Changing a minibinder against a Nif3-like protein

The binder covers a strand edge and a neighboring, largely hydrophobic surface of the Nif3-like dinuclear metal center hexameric protein from Pseudomonadota. It pairs a strand of its own with that edge and lays two helices alongside. The structures and binding outcomes described here are all computed, not measured.

Target sequence: MLQPARFKDYGPNGLQVEGRERIRRIVSGVTASRALIDAAIADGADAVFVHHGLFWRGQDGRVTGWMKQRLQRLLAHDINLFAYH

Starting binder, 64 residues: QNLIPNFNGPVIRKMLSEVAEELKKKPADSTKERAELEKKVFERKAAEYGVDAEFVFLFIDDDQ

Computed backbone of the complex, before any changes:
Amino acid sequence: MLQPARFKDYGPNGLQVEGRERIRRIVSGVTASRALIDAAIADGADAVFVHHGLFWRGQDGRVTGWMKQRLQRLLAHDINLFAYH
Amino acid sequence: QNLIPNFNGPVIRKMLSEVAEELKKKPADSTKERAELEKKVFERKAAEYGVDAEFVFLFIDDDQ
């Protein structure tokens, strides 16, 4: 259904979860873990930028368990998630 | 000079995507080295785009 085919650089590459449009503070880390997301929330971040994001190849795409909890936190706080892996 | 107010999310998202693409080309041997590389690339791209945004790397212990 979705073509992950190379998008010819049209659109935000690396954006995995969309949050608020105004981005002034970006928190970065290695992995979009619960600990990093909670720290970003406490820091007042508008975006989280990581090497290991929430979505990766081979994942079945279901939003359950830890994925649900992490997505819920990002969405509830309107925080963008970027990953460059 | 092209100063752009940091109210435009699409501009910043495009900038961050370009930061991401550049970082994929530059391996780092440690988390500290990666954090330094990210900061350098981010600051250069932010200057190019005229973006006034803060970028901070957090060293977080991951659970197993």

Each mutant is made from, and compared with, the best design so far, called the template.

1. Problem: Binder Phe7 grazes target Glu21 and Arg22, and binder Ala53 rests on target Arg24, both from loops. Is F7V+A53V an upgrade for binding? Solution: Yes, it is a predicted upgrade, and it becomes the template. Val7 settles against target Glu21, and Val53 adds target Ile26, though binder Arg13 loses hydrogen bonds. Snugger packing may explain the gain, but neither change is tested alone.

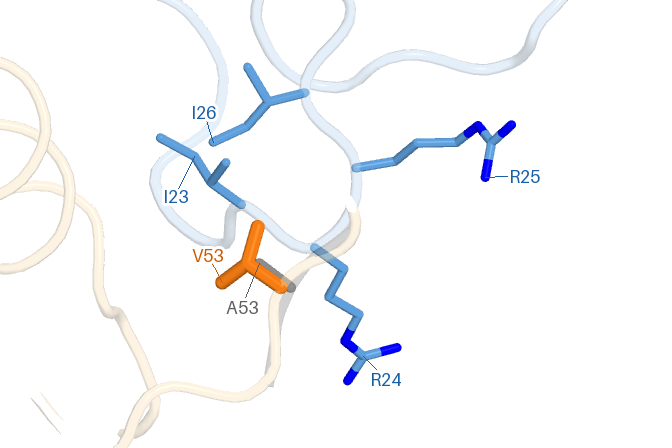
A53V beside target Ile23, Arg24, Arg25 and Ile26, with the old side chain gray, the new one orange and target residues blue. Throughout, dashed lines are the polar contacts of just the one model drawn; the discussion ignores those that don't recur across predictions.

2. Problem: Binder Val7 touches target Glu21, Glu38 in the binder's second helix hydrogen-bonds to target Ser28 and Tyr84, and binder Val56 pairs its backbone with target Ile26 and Ser28. Does V7N+E38A+V56A outperform the template? Solution: No, it is predicted to underperform. Ala56 keeps the pairing, but Asn7 has no stable partner and Ala38 loses both hydrogen bonds. Those losses, or alanine's weaker preference for strands, could be responsible.

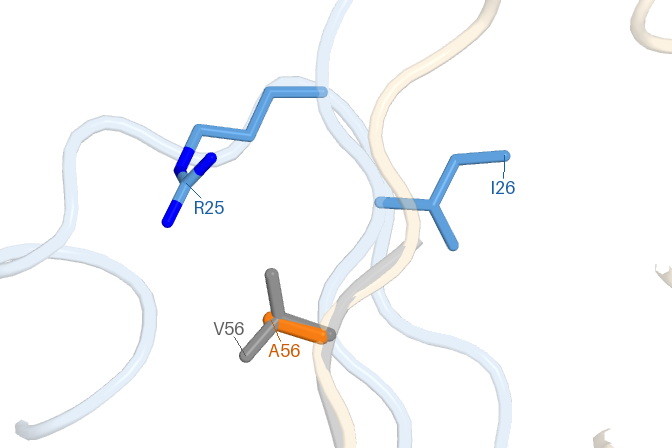
V56A beside target Arg25 and Ile26.

3. Problem: Binder Arg13 lies on target Leu15 and Phe82, binder Glu54 forms a salt bridge with target Arg25, and binder Leu58 touches target Val27, Leu36 and Ala39. What is the call on R13A+E54G+L58P: keep, cut or indifferent? Solution: Cut; predicted binding worsens. Ala13 retains target Phe82, but Gly54 gives up the salt bridge, and Pro58, lacking an amide hydrogen, loses the backbone bond to target Ser28. Glycine and proline probably undermine the strand pairing.

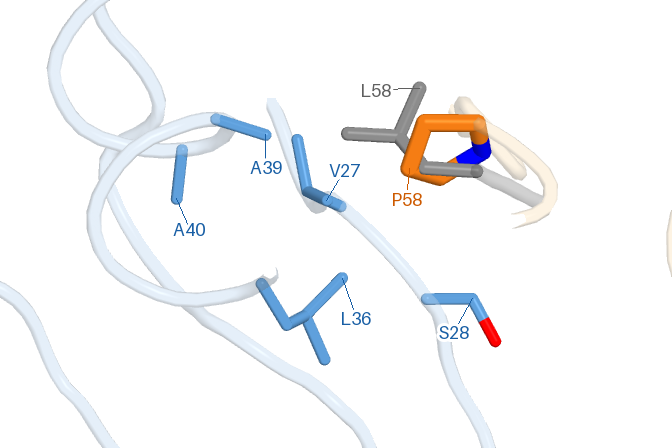
L58P near target Val27, Ser28, Leu36 and Ala39.

4. Problem: In the binder's helices, Ser17 has no regular partner, Ala20 sits on target Tyr84, and Phe42 on target Ile26. With S17A+A20G+F42L, is binding tightened or loosened? Solution: Loosened, by the look of the prediction. Ala17 stays free, Gly20 hardly reaches target Tyr84, and Leu42 shifts to target Phe49, which binder Phe55 leaves. Thinner packing and a flexible glycine within a helix are plausible causes.

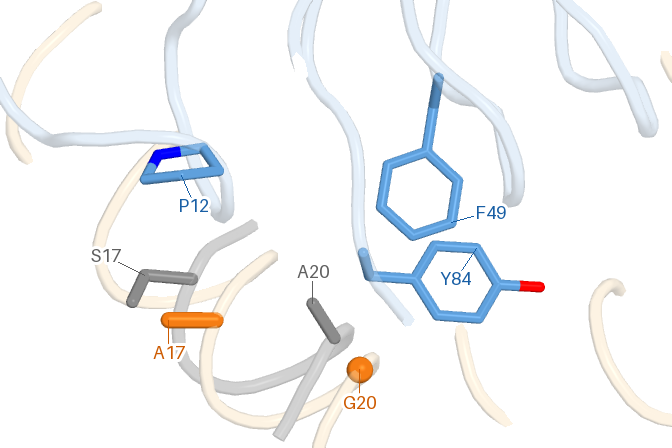
A20G and S17A with target Pro12, Phe49 and Tyr84.

5. Problem: Binder Lys24 skims target His85, binder Glu38 bonds to target Ser28 and Tyr84, and binder Glu54 pairs with target Arg25. True or false: with K24R+E38D+E54N, the binder no longer binds as well as the template? Solution: True, it is predicted to bind less well. Arg24 meets target Tyr84 and Asp38 keeps both hydrogen bonds, but neutral Asn54 touches target Arg25 without a salt bridge. The missing charge pair is one likely cost.

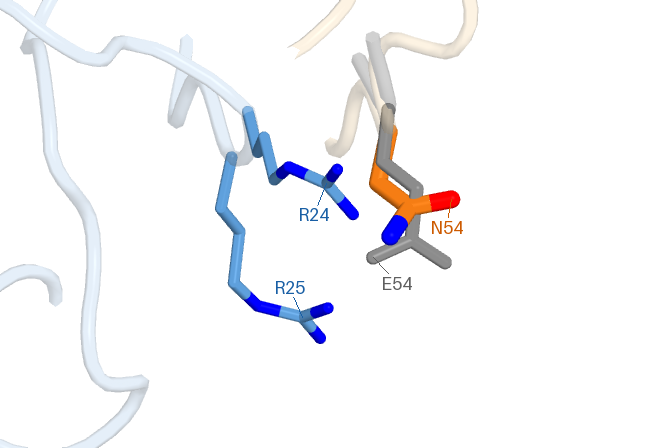
E54N beside target Arg24 and Arg25.

6. Problem: Phe57 on the binder's strand covers target Ser28 and Gly29, and Ile60 in the following loop contacts target Ala35 and Leu36. Does F57M+I60A lose affinity? Solution: Yes, much of the predicted affinity is lost. Met57 only brushes target Ser28, and Ala60 lets go of the target helix. Two neighboring hydrophobic anchors weaken together, which probably explains the size of the drop.

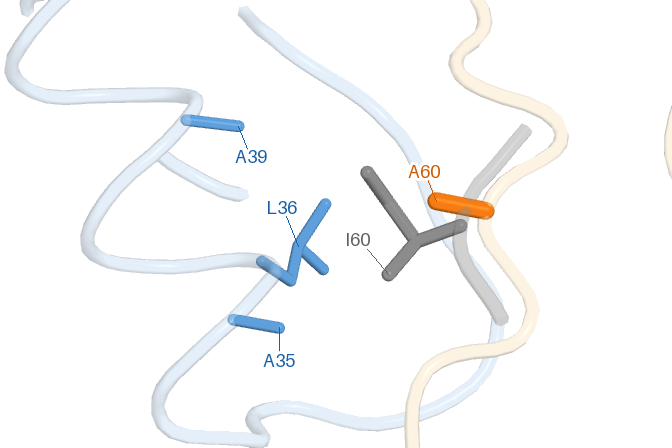
I60A facing target Ala35, Leu36 and Ala39.

7. Problem: Leu16 in the binder's first helix nestles among target Ile26, Phe49 and Phe82. Binder Glu38 bonds to target Ser28 and Tyr84, while binder Asp63 has no lasting contact. Is L16K+E38D+D63L an upgrade? Solution: No, it is a large predicted downgrade. The binder cannot be placed reliably, so its new contacts are unknown. A lysine charge in the hydrophobic patch is the leading suspect, since Asp38 still permits a defined complex in mutant 5.

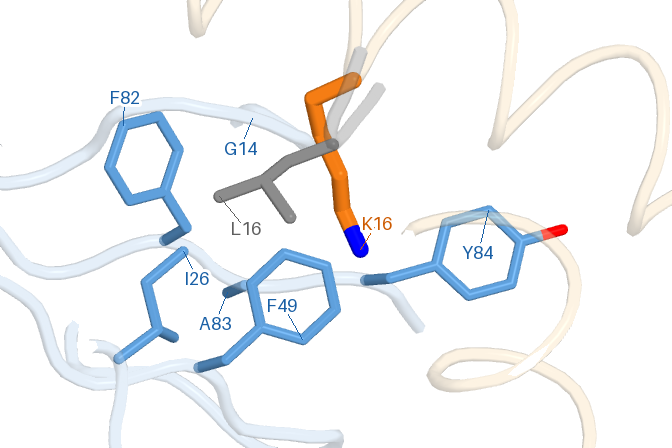
L16K with target Ile26, Phe49, Phe82 and Tyr84.

8. Problem: Binder Ser17 is unengaged, binder Phe55 lies against target Ile26, Ser28 and Phe49, and binder Leu58 against target Val27, Leu36 and Ala39. Does S17K+F55L+L58V outperform the template? Solution: Yes, it is predicted to outperform, and all three changes join the template. Lys17 reaches target Tyr84. Leu55 and Val58 release target Phe49 and Ala39 but keep their other partners, while binder Glu38 gains target Phe49 and binder Val53 gains target Ile23. The added lysine contact, or closer seating around smaller side chains, may supply the benefit.

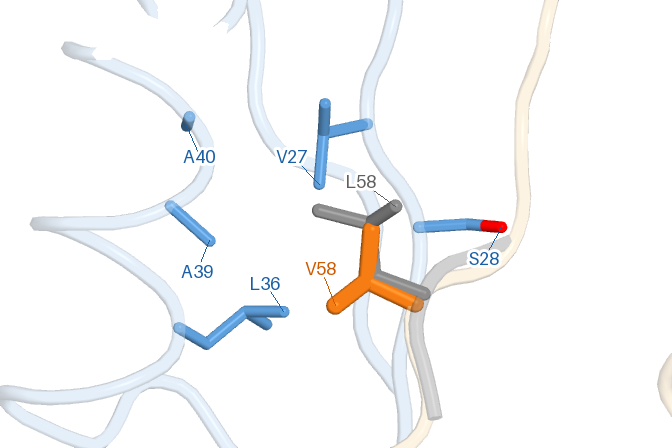
L58V near target Val27, Ser28, Leu36 and Ala39.

9. Problem: Binder Ile12 touches target Ile23, and binder Phe57 covers target Ser28 and Gly29. Keep, cut or indifferent for I12V+F57E? Solution: Cut; computed binding worsens. Val12 holds its contact, but Glu57 scarcely meets target Ser28, and binder Val53 and Val56 lose packing. The surface over a glycine probably suits a flat ring better than a carboxylate.

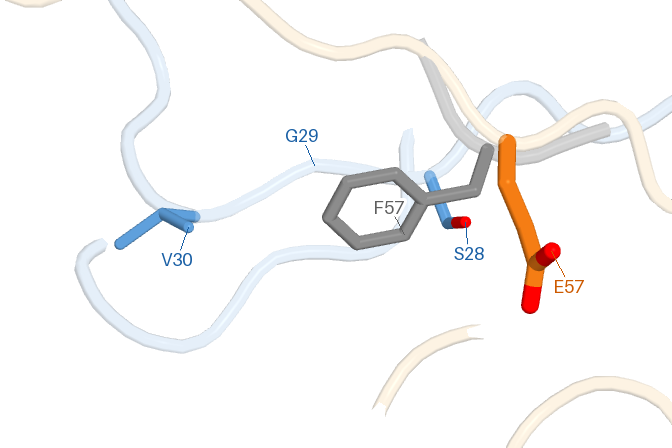
F57E over target Ser28, Gly29 and Val30.

10. Problem: Binder Ala20 rests on target Tyr84, binder Val56 on target Val27, and binder Asp63 grazes target Ala35. Does A20R+V56L+D63S tighten or loosen binding? Solution: It loosens it, as modelled. Arg20 adds hydrogen bonds to target His51 and Tyr84, yet Leu56 leaves target Val27, Ser63 is free, and binder Gly9 loses its backbone bond to target Glu21. The new bonds apparently fail to repay the disturbed fit.

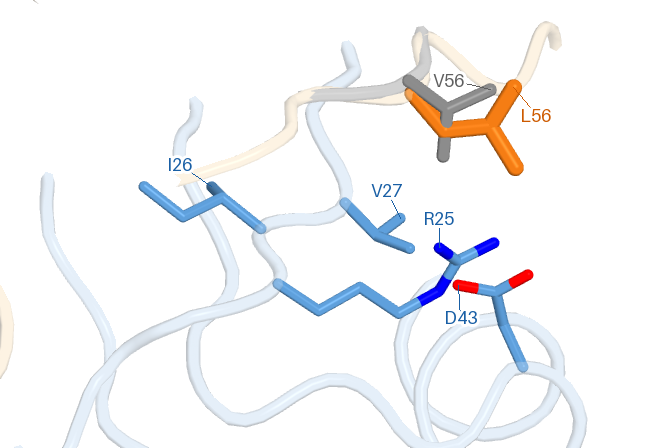
V56L among target Arg25, Ile26, Val27 and Asp43.

11. Problem: Binder Leu16 contacts target Ile26, Phe49 and Phe82, binder Leu55 target Ile26 and Ser28, and binder Ile60 target Ala35 and Leu36. True or false: L16E+L55F+I60A no longer binds as well as the template? Solution: True, it is expected to bind far less well. Phe55 and Ala60 keep those partners, but Glu16 loses target Ile26 while remaining against the two phenylalanines. Burying a charge there is probably costly, though the other changes may contribute.

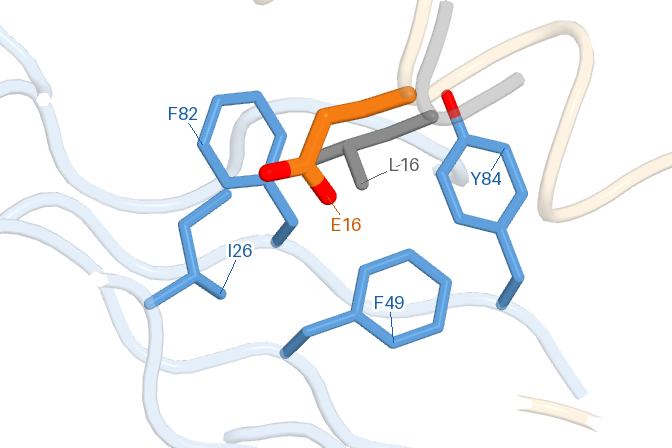
L16E with target Ile26, Phe49, Phe82 and Tyr84.

12. Problem: Binder Leu16 fills that same hydrophobic patch, binder Glu38 engages target Ser28 and Phe49, and binder Phe57 covers target Ser28 and Gly29. Does L16Y+E38R+F57L lose affinity? Solution: Yes, predicted affinity falls sharply. Arg38 hydrogen-bonds to target Ser28 and His51, but Tyr16 retains only target Phe49, and Leu57 makes just a glancing contact. Shape seems to matter at both hydrophobic sites, with tyrosine perhaps too bulky and leucine a poor substitute for a ring.

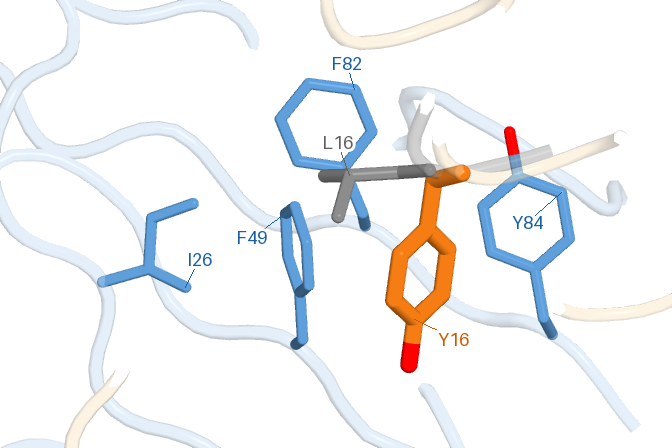
L16Y with target Ile26, Phe49, Phe82 and Tyr84.

13. Problem: Asn8 in the binder's first loop hydrogen-bonds to the backbone of target Glu21 and Ile23, and binder Leu55 touches target Ile26 and Ser28. Is N8D+L55Y an upgrade? Solution: No, it is a predicted downgrade. Asp8 loses those bonds and brings a negative charge near target Glu21. Tyr55 adds a hydrogen bond to target Ser28, but binder Val53 slips off target Ile23. Repulsion or the larger ring could be at fault; this mutant cannot separate them.

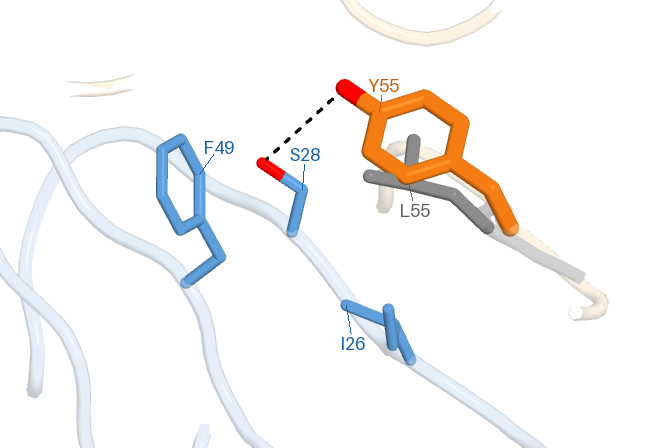
L55Y beside target Ile26, Ser28 and Phe49.

14. Problem: Binder Leu16 occupies the hydrophobic patch, binder Val53 contacts target Ile23, Arg24 and Ile26, and binder Val56 pairs with target Ile26 and Ser28. Does L16F+V53Y+V56Y outperform the template? Solution: No, it underperforms by a wide predicted margin. Phe16 keeps the patch and adds target Tyr84, but Tyr53 disengages, Tyr56 pairs with target Arg24 and Ile26 instead, and binder Asn8 loses its hold. The added bulk seems to push the strand two residues out of register.

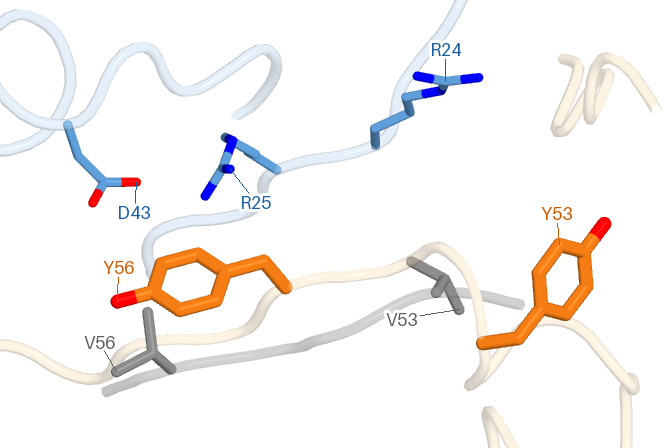
V56Y and V53Y near target Arg24, Arg25 and Asp43, with the old binder overlaid on the new pose.

15. Problem: Binder Lys24 skims target His85, and binder Glu38 bonds to target Ser28 while touching target Phe49. What is the call on K24R+E38Q: keep, cut or indifferent? Solution: Indifferent; predicted binding is about flat, so the template stays. Arg24 bonds to the backbone of target His85, and Gln38 reproduces both glutamate contacts. This suggests that binder position 38 can do without a negative charge.

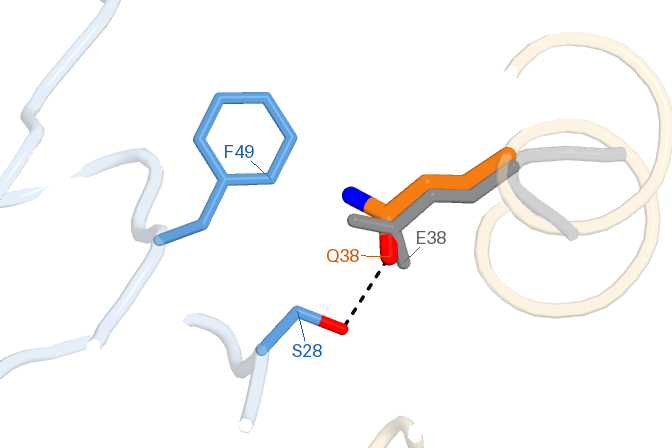
E38Q beside target Ser28 and Phe49.

16. Problem: Binder Lys17 leans on target Tyr84, binder Leu55 on target Ile26 and Ser28, and binder Val58 on target Val27 and Leu36. With K17A+L55P+V58T, is binding tightened or loosened? Solution: Greatly loosened, according to the prediction. Ala17 and Pro55 lose their partners, and Thr58 keeps only its backbone bond to target Ser28. Proline likely distorts the strand, while threonine brings a hydroxyl to a nonpolar site.

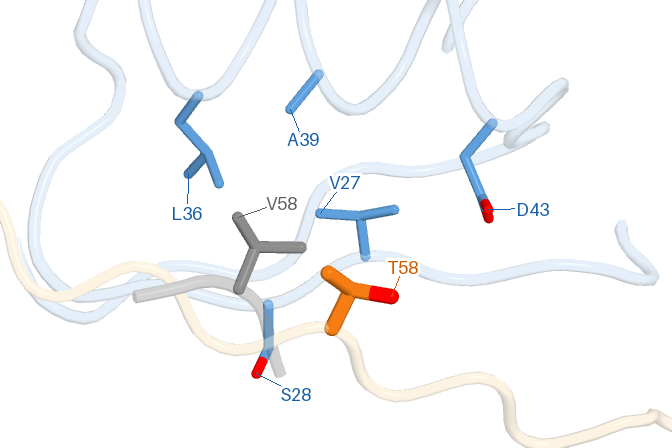
V58T near target Val27, Ser28, Leu36 and Ala39.

17. Problem: Binder Val56 and Val58 both contact target Val27, and the latter also target Leu36. True or false: V56L+V58R no longer binds as well as the template? Solution: True, modelled binding is weaker. Leu56 trades target Val27 for target Arg25 and Asp43, whereas Arg58 keeps its packing and gains a salt bridge to target Asp43. The contacts do not clearly explain the decline; losing two strand-favoring valines may matter.

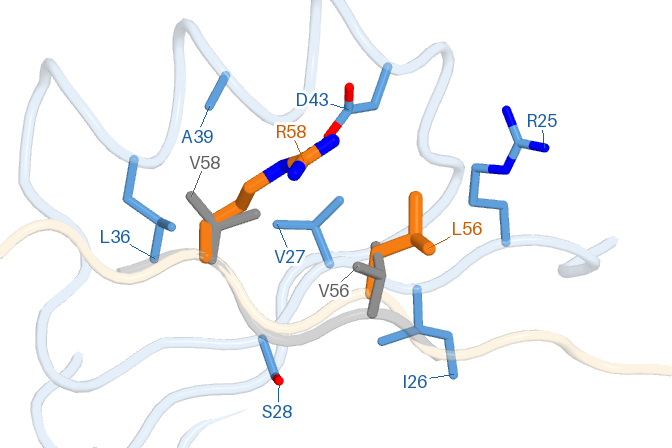
V58R and V56L among target Arg25, Val27, Leu36 and Asp43.

18. Problem: Binder Asn8 bonds to target Glu21 and Ile23, and binder Arg13 lies on target Leu15 and Phe82. Does N8D+R13A lose affinity? Solution: No, predicted affinity is roughly preserved, and the template is unchanged. Asp8 again nears target Glu21, but new backbone bonds, from Ala13 to target Tyr84 and from binder Val7 to target Ile23, may compensate. This hints that the accompanying changes matter more in mutants 3 and 13.

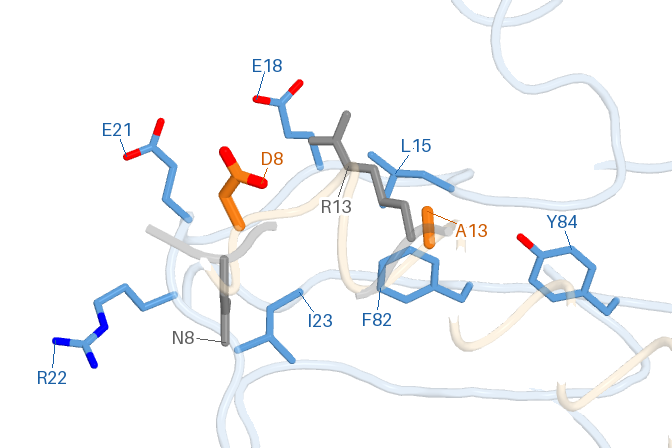
R13A and N8D with target Leu15, Glu21, Ile23, Phe82 and Tyr84.

19. Problem: Binder Asn8 holds target Glu21 and Ile23, binder Leu55 touches target Ile26 and Ser28, and binder Val56 target Val27. Is N8S+L55F+V56T an upgrade? Solution: No, it is a computed downgrade. Phe55 keeps the same partners, but Ser8 merely brushes the target loop, and Thr56 retains backbone pairing without packing against target Val27. Several small losses probably add up.

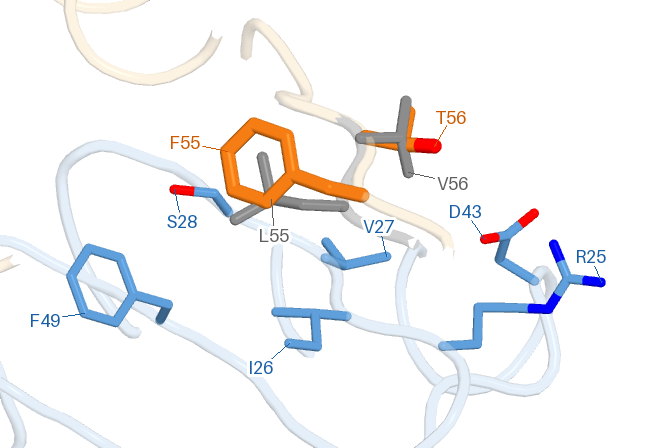
V56T and L55F along target Ile26, Val27, Ser28 and Phe49.

The best design overall is mutant 8, which carries F7V+S17K+A53V+F55L+L58V. It is predicted to bind better than the start, with a confidently modelled interface.

Final binder: QNLIPNVNGPVIRKMLKEVAEELKKKPADSTKERAELEKKVFERKAAEYGVDVELVFVFIDDDQ

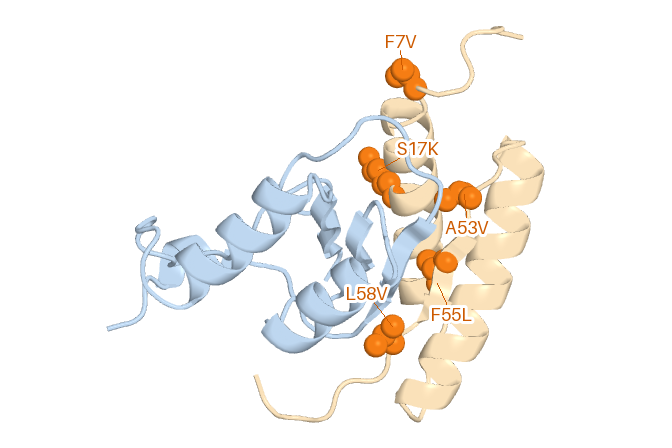
The final complex, with the target pale blue, the binder pale orange and side chains that differ from the start as orange spheres.

The predictions favor a binder whose residues 54 to 58 pair in register with the backbone of target Arg24, Ile26 and Ser28. Around that pairing they prefer compact aliphatic side chains, namely binder Val53, Leu55, Val56 and Val58. They also favor an acid at binder position 54 for target Arg25, a flat ring at 57 over target Gly29, and isoleucine at 60 against target Ala35 and Leu36.

On the binder's helices, they favor leucine at 16 for target Ile26, Phe49 and Phe82, alanine at 20 and possibly lysine at 17 beside target Tyr84, and glutamate or glutamine at 38 for target Ser28. Binder positions 13 and 24 look more forgiving.

Because every mutant combines changes, these preferences are inferences. The predictions argue against charged or aromatic residues at binder position 16, proline or glycine in the paired segment, bulky rings at 53 and 56, and trading close hydrophobic packing for extra polar bonds.